# Fitting an antibody to a DUF493 protein

The target was a small DUF493 domain-containing protein from Bacteroidota. The site consisted of a helix face, where charged and polar side chains alternated with hydrophobic ones, together with the loop and strand that followed it.

Target sequence: MFMQSPQSPFGNNEKLKFPLSYDLKIIVISGNNHDDNKAMCEQIFVKLNVRFSNWRQKESKKGKYTSYTVHVRIIDEMMMKQLYAELNSIPGIKMAI

Starting antibody Fv: VH: QVQLVQSGGGVVQPGRSLKLSCLASGYTFKYTIINWVKQRPGRGLEWIGRIVPDFDIAHYNQDFKDRFTISRDKSKNTLYLQMNSLRPEDTAVYYCARFFAGAAVDWGQGTLVTVSS VL: DIQMTQSPSTLSASVGDRVTITCKASENGGYELSWYQQKPGKAPKLLIYGDYFEHTGVPSRFSGSGSGTDFTLTISSLQPDDFATYYCGQPYSPASTFGQGTKVEVK

Here is the predicted structure of the unmutated complex.
Amino acid sequence: MFMQSPQSPFGNNEKLKFPLSYDLKIIVISGNNHDDNKAMCEQIFVKLNVRFSNWRQKESKKGKYTSYTVHVRIIDEMMMKQLYAELNSIPGIKMAI
Amino acid sequence: QVQLVQSGGGVVQPGRSLKLSCLASGYTFKYTIINWVKQRPGRGLEWIGRIVPDFDIAHYNQDFKDRFTISRDKSKNTLYLQMNSLRPEDTAVYYCARFFAGAAVDWGQGTLVTVSS
Amino acid sequence: DIQMTQSPSTLSASVGDRVTITCKASENGGYELSWYQQKPGKAPKLLIYGDYFEHTGVPSRFSGSGSGTDFTLTISSLQPDDFATYYCGQPYSPASTFGQGTKVEVK
């Protein structure tokens, strides 16, 4: 599903204004190490020329999921749609928001 | 433990070709972004290009794009730099480097290429 | 592409000195800047990438600062092992670029 972030700062009646900088959240089913999970996403960022920084992670209380946060800069709507489509197609990613 | 082991350098005449190798171990090769970097004697670091794994997409510094090709053999966990039509100014140490989290976090030992008559 | 301009090109210093190296980017790339140390005959070594990068055997006397286009590497008290060449770098724009280097040598 190709969608804006559910909590987009511009998601009401106003079109998104690019470039956008925000914290992208990626929920992954736990099991792989953190560096591999980040590397899977980074190859997409680099492929699409999405600038990114400041990786953080937090595991769920029961350890079933890991939530990654990474700051991204999205220069236009096409980049945003491609990024979410590519991220959501990665096996083991539960969602990208 | 991550290691990048380089090979394939040597002395060659102008106009000839060389293929450099970078063997990667200690991390998941299929996600790893490896870059090639040139350093002429007594000079700074010059980025050549990278390959983005699983897509086999390469990005190049335009100064090298017409003569140098980056490729990989996933079955051998090895990246290659094919250098064609070599010139004396290509004399340098060539590094492969793993980029991760926005930095060159691991470097190979370097491979010396000498281009002279 | 983002051009990285380092200064100074060469710096003479004594053990115990506070050393400051600057790096200017031609535009704000949105990435933290990385710093590398290189000794003669050796590969570069990642020294600092902003304040995110985990401690990997880098002495606490090294620190990085700055944002946007202006960045600084500081060595609070120079040690004999610190005489080397230092490079700044940015990773993707989509080209990777490095500063031209700063050689820190014995006064």

Every structure and binding change described here was computed, and none was measured at the bench. Antibody residues carry H: or L: for the heavy or light chain, target residues have no prefix, and numbering is sequential along each chain.

In the starting model, the heavy chain lay along the helix from D35 to K47, while the light chain covered the stretch from V46 to W55. Each mutant was made from, and compared with, the best design so far, called the working design.

## The rim of the interface

The first mutant, H:I57→E, improved the modelled interface and became the working design. In CDR-H2, isoleucine had rested against K47, whereas glutamate only grazed it. An acidic side chain may be a better neighbour for lysine's positive charge, although no salt bridge appeared.

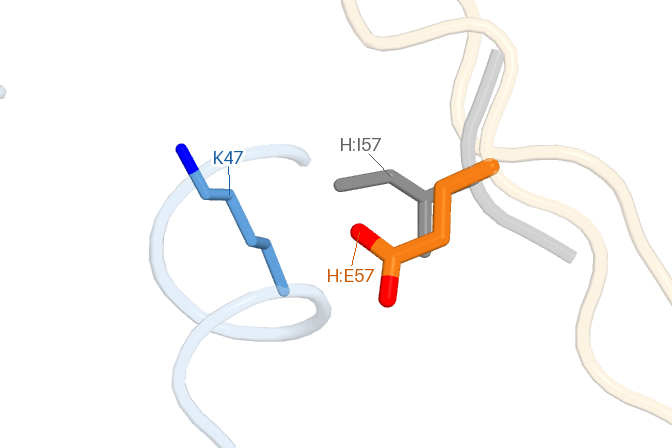
H:I57→E beside K47, with the old side chain in gray, the new one in orange and the target in blue. The close-ups each come from a single predicted structure, whose polar contacts are dashed; the discussion ignores those that don't recur across predictions.

With L:P94→S, computed binding went down sharply. The CDR-L3 proline had made only light contact with N49, yet the serine mutant could not be placed reliably on the target. Proline restricts the backbone, so its value may have lain in shaping the loop. It stayed.

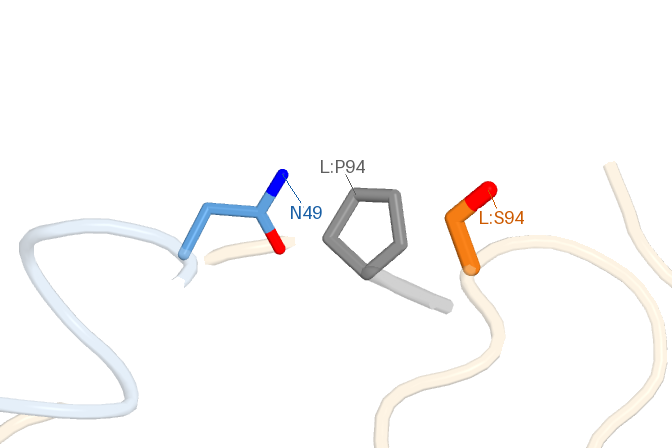
L:P94→S near N49, overlaid on the working design's pose.

H:T28→S was strongly disfavored by the calculation and was dropped. Threonine in CDR-H1 had hydrogen-bonded to D36, and with serine no dependable binding arrangement emerged. Serine keeps the hydroxyl, which suggests that threonine's methyl group helped orient it or support the loop.

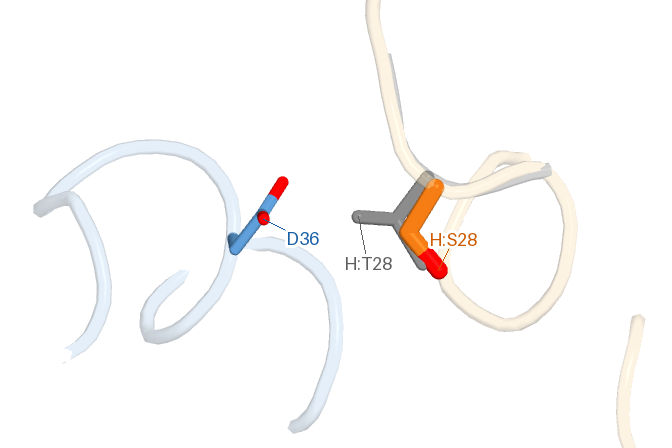
H:T28→S and D36, shown in the working design's pose.

H:H59→Y was predicted to bind much more weakly. The CDR-H2 histidine had leaned on V46, but the mutant's position on the target was uncertain. Tyrosine's longer ring system may have needed more room than this spot offered, and histidine was retained.

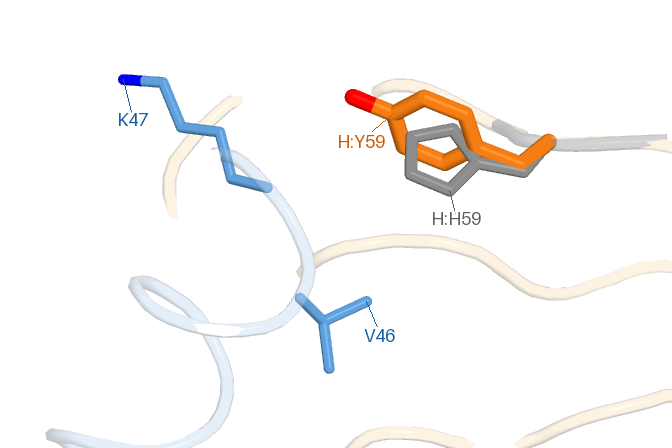
H:H59→Y beside V46 and K47, superimposed on the earlier pose.

## Around V46 and the neighbouring strand

The triple mutant H:I34→V/H:V52→I/L:Y92→Q was predicted to bind far more tightly, and all three edits were carried forward. Position H:34 had no lasting contact with the target as either residue. In CDR-H2, H:V52 had touched Q43, and the larger isoleucine also reached V46 and K47.

In CDR-L3, L:Y92 had lain against V46 and F52. Glutamine gave up V46, stayed against F52 and formed a hydrogen bond to its backbone, while L:Y31 lost its own contact with F52. An amide is a natural partner for exposed strand backbone, and isoleucine adds nonpolar surface against a helix. Both plausibly helped, but no edit was tested alone.

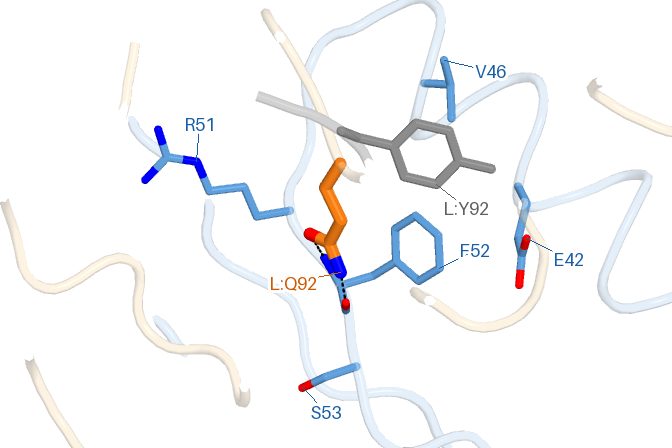
L:Y92→Q with E42, V46, R51, F52 and S53.

The modelled interface deteriorated badly with L:E32→I, so glutamate remained. This CDR-L1 residue had held no consistent target contact, and the mutant yielded no trustworthy complex, so the contacts do not explain the loss.

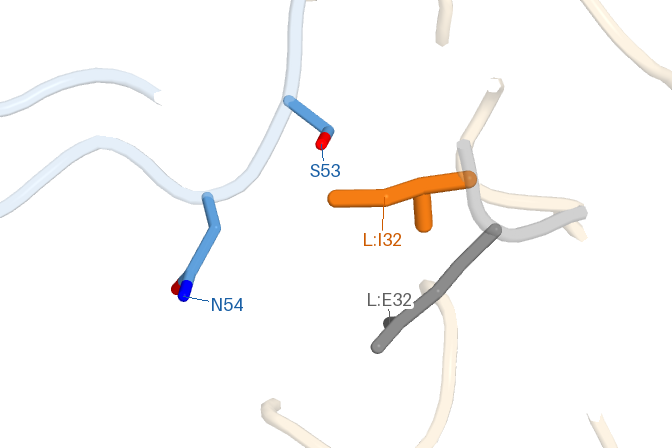
L:E32→I near S53 and N54, overlaid on the working design's pose.

H:Y31→L/L:G29→L/L:S93→V was predicted to diminish binding and was set aside. H:Y31 had spread across D36, A39 and M40, whereas leucine reached only D36. At L:29, leucine lost glycine's faint contact with R51. L:S93 had only brushed N49 and R51, and valine settled against both, plus V46 and V50. That extra packing may have been outweighed by poorer coverage of the helix, though the effects cannot be separated.

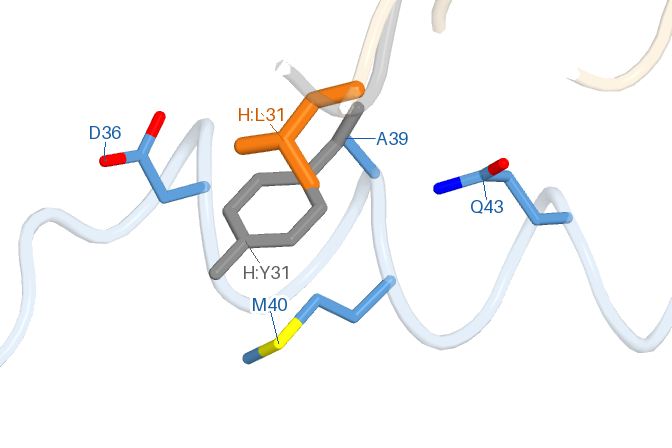
H:Y31→L with D36, A39, M40 and Q43.

Computed binding fell steeply with L:Q92→R. Glutamine had fitted against F52 and bonded to its backbone, while arginine left the docking unresolved. Arginine can donate hydrogen bonds too, but it is longer and charged. Together with the earlier tyrosine, this suggests a preference for a moderately sized, neutral amide. Glutamine was kept.

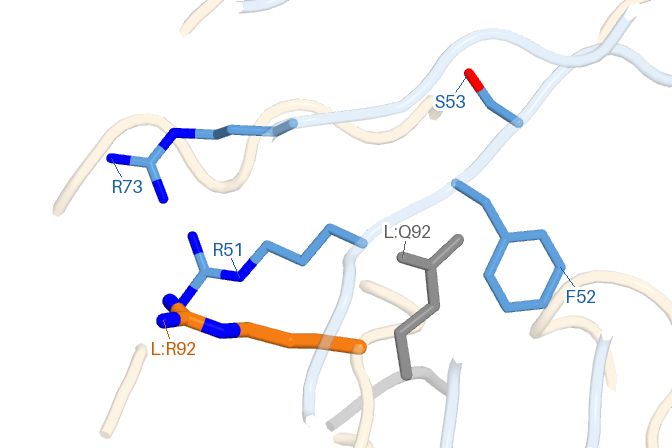
L:Q92→R with R51, F52, S53 and R73, placed in the earlier pose.

The calculation heavily disfavored H:I33→T/L:Y52→M/L:S93→T, and none of these edits was adopted. H:I33 had covered Q43 and V46, L:Y52 in CDR-L2 had hydrogen-bonded to the W55 backbone, and L:S93 had skimmed N49 and R51. The mutant's contacts could not be read with confidence. Threonine offers less nonpolar surface than isoleucine, and methionine lacks tyrosine's hydroxyl, but any of the three edits could have been responsible.

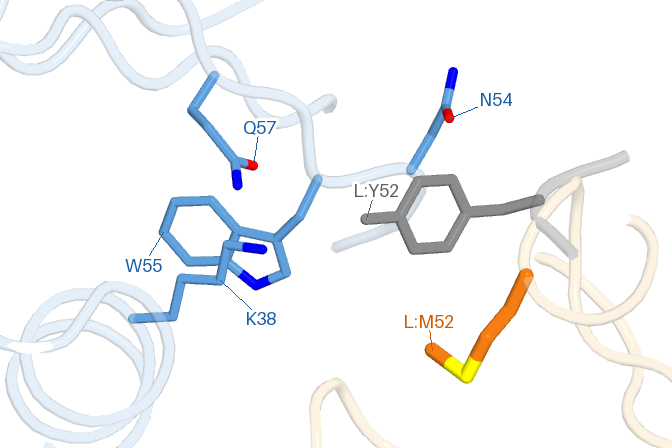
L:Y52→M near K38, N54, W55 and Q57, superimposed on the working design's pose.

## Heavy-chain loops along the helix

H:T28→N was predicted to weaken binding greatly. Threonine had both touched and hydrogen-bonded to D36, whereas asparagine gave no reliable placement. With serine also disfavored, a small polar side chain seemed insufficient, and threonine's branched shape probably mattered. It stayed in place.

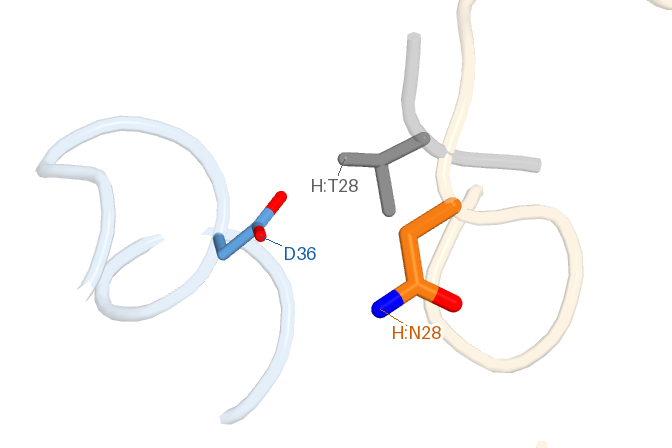
H:T28→N beside D36, overlaid on the earlier pose.

With H:F100→W/L:E54→W/L:S93→N, the modelled interface deteriorated severely, and the mutant was discarded. H:F100 in CDR-H3 had lain across D35, K38, A39 and E42. L:E54 had no regular target partner, and L:S93 only just reached N49 and R51. No convincing complex emerged after the edits. Tryptophan may have been too bulky for phenylalanine's seat on the helix, although the light-chain edits could also have contributed.

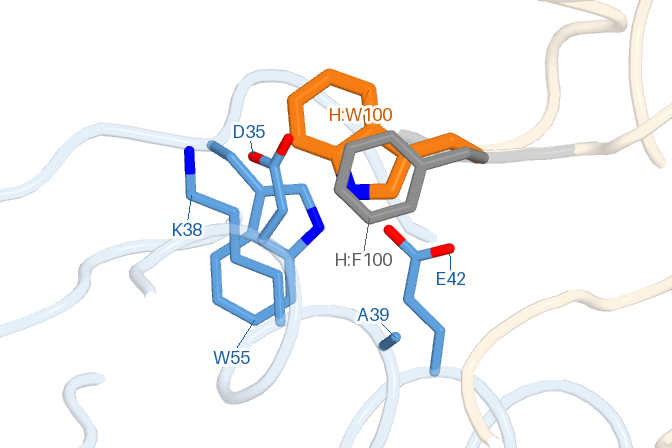
H:F100→W with D35, K38, A39, E42 and W55, shown in the working design's pose.

H:F99→P sent computed binding far down and was not kept. Phenylalanine had only grazed E42, and proline made no steady contact. Next door, however, H:F100 lost its packing against D35, K38 and A39. Proline probably reshaped CDR-H3, showing how a residue with little contact of its own can matter by positioning a neighbour.

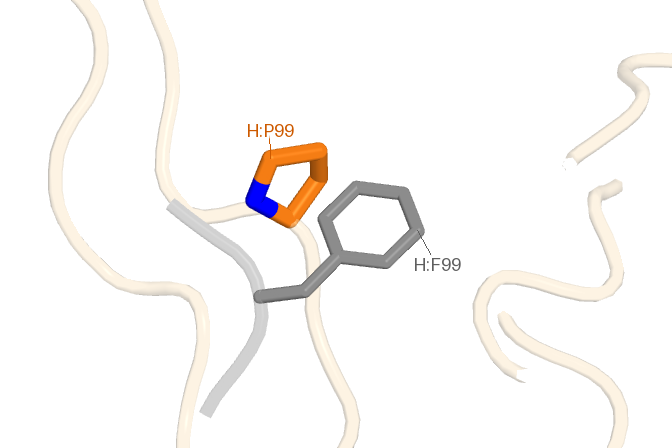
Close-up of H:F99→P, with no target residue near enough to be drawn.

H:P53→T was strongly disfavored by the calculation, so proline remained. It had sat against Q43, which threonine scarcely reached. A new hydrogen bond from L:S93 to N49 did not compensate. The proline ring may have supplied both a packing surface and a useful bend in CDR-H2.

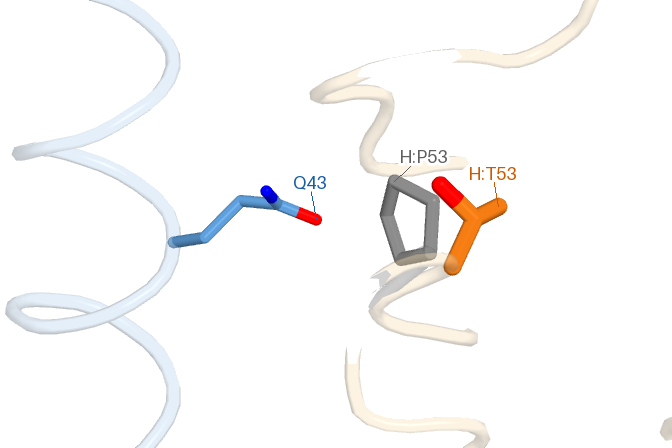
H:P53→T next to Q43.

The mutant H:E57→D was predicted to bind far more weakly, and glutamate was retained. Both acids made only glancing contact with K47. Elsewhere, H:F99 gained contact with F52 while H:F100 lost E42. Negative charge alone therefore could not account for glutamate's earlier advantage over isoleucine. Reach may also have mattered, but the local contacts do not explain so large a drop.

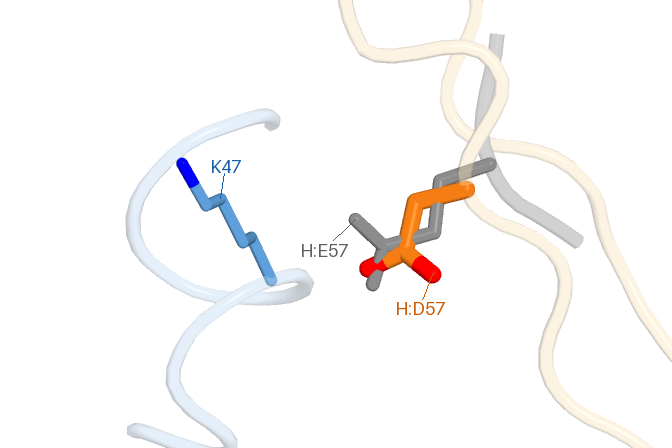
H:E57→D next to K47.

## The CDR1 loops near D36 and R51

H:T32→Y was predicted to boost binding and joined the working design. Threonine had made no sustained contact. Tyrosine lay against D36 and A39 and hydrogen-bonded to D36, as well as to the backbone of D35 and D36. Its ring apparently bridged a gap that threonine could not, carrying a hydroxyl to the start of the helix.

The surroundings shifted too. The backbones of H:K30 and H:Y31 gained hydrogen bonds to Q43, and H:F99 met F52. In exchange, H:Y31 left A39, H:P53 stopped packing against Q43, and H:D54 lost a hydrogen bond to Q43.

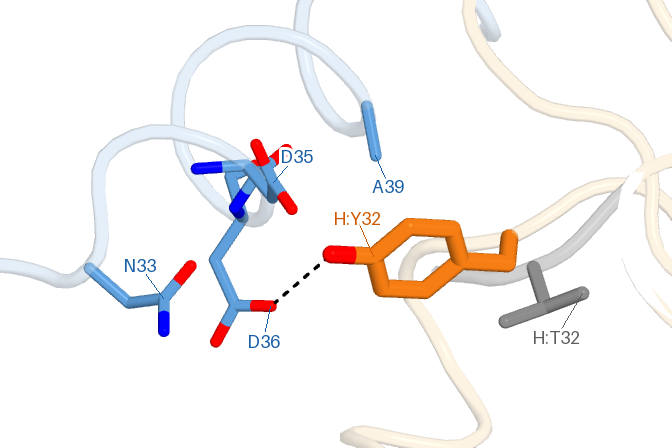
H:T32→Y with N33, D35, D36 and A39.

L:G29→K left computed binding essentially unchanged, and the working design kept glycine. Both residues hydrogen-bonded to R51 through the backbone, which may explain why adding a long, charged side chain made so little difference.

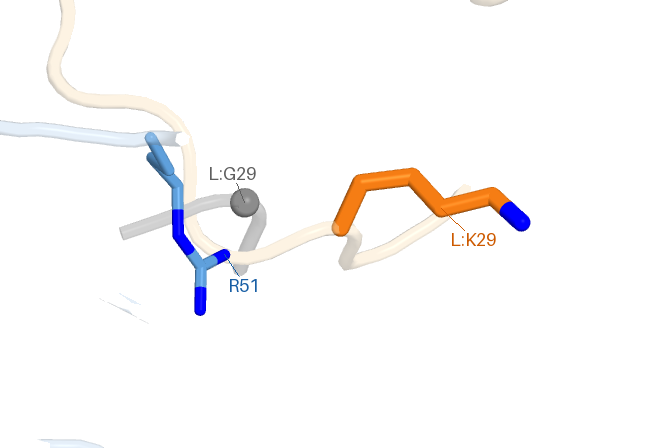
L:G29→K beside R51.

## The whole interface

The best design overall carried H:T32→Y/H:I34→V/H:V52→I/H:I57→E/L:Y92→Q. It was predicted to bind far more tightly than the starting antibody, with a confidently modelled interface.

Final sequences: VH: QVQLVQSGGGVVQPGRSLKLSCLASGYTFKYYIVNWVKQRPGRGLEWIGRIIPDFDEAHYNQDFKDRFTISRDKSKNTLYLQMNSLRPEDTAVYYCARFFAGAAVDWGQGTLVTVSS VL: DIQMTQSPSTLSASVGDRVTITCKASENGGYELSWYQQKPGKAPKLLIYGDYFEHTGVPSRFSGSGSGTDFTLTISSLQPDDFATYYCGQPQSPASTFGQGTKVEVK

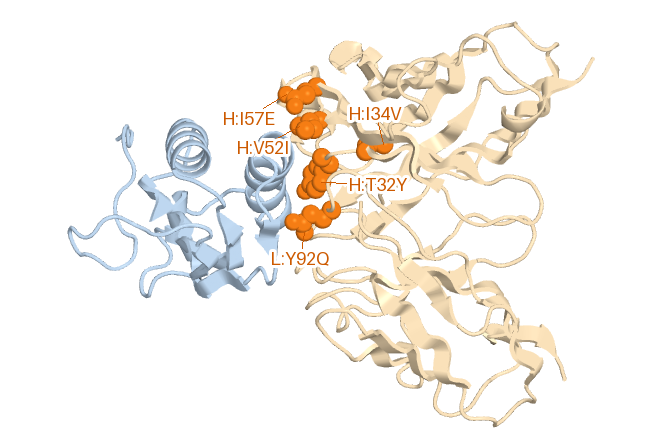
The final complex, with the target in pale blue, the antibody in pale orange and the side chains that differ from the start as orange spheres.

## What this target wants from a binder

At the start of the helix, the predictions favored aromatic rings and well-placed hydroxyls: H:T28 bonded to D36, with H:Y31, H:Y32 and H:F100 covering the surface from D35 to E42. Antibody backbone supplied hydrogen bonds to E42 and Q43.

Farther along, the favored design set hydrophobic H:I33, H:I52 and H:F55 against the stretch from Q43 to K47, with histidine at H:59 beside V46 and glutamate at H:57 beside K47. On the strand, it used a neutral amide at L:92 to engage the F52 backbone, while L:29 accepted glycine or lysine. The support for H:I52 and H:V34 came only from a combined edit.

The predictions argued against assuming that similar residues are interchangeable, particularly at H:28 and H:57, and against tyrosine at H:59 or arginine at L:92. They also favored keeping H:P53, L:P94, H:F99 and L:E32, which seemed to matter more than their modest contacts suggested.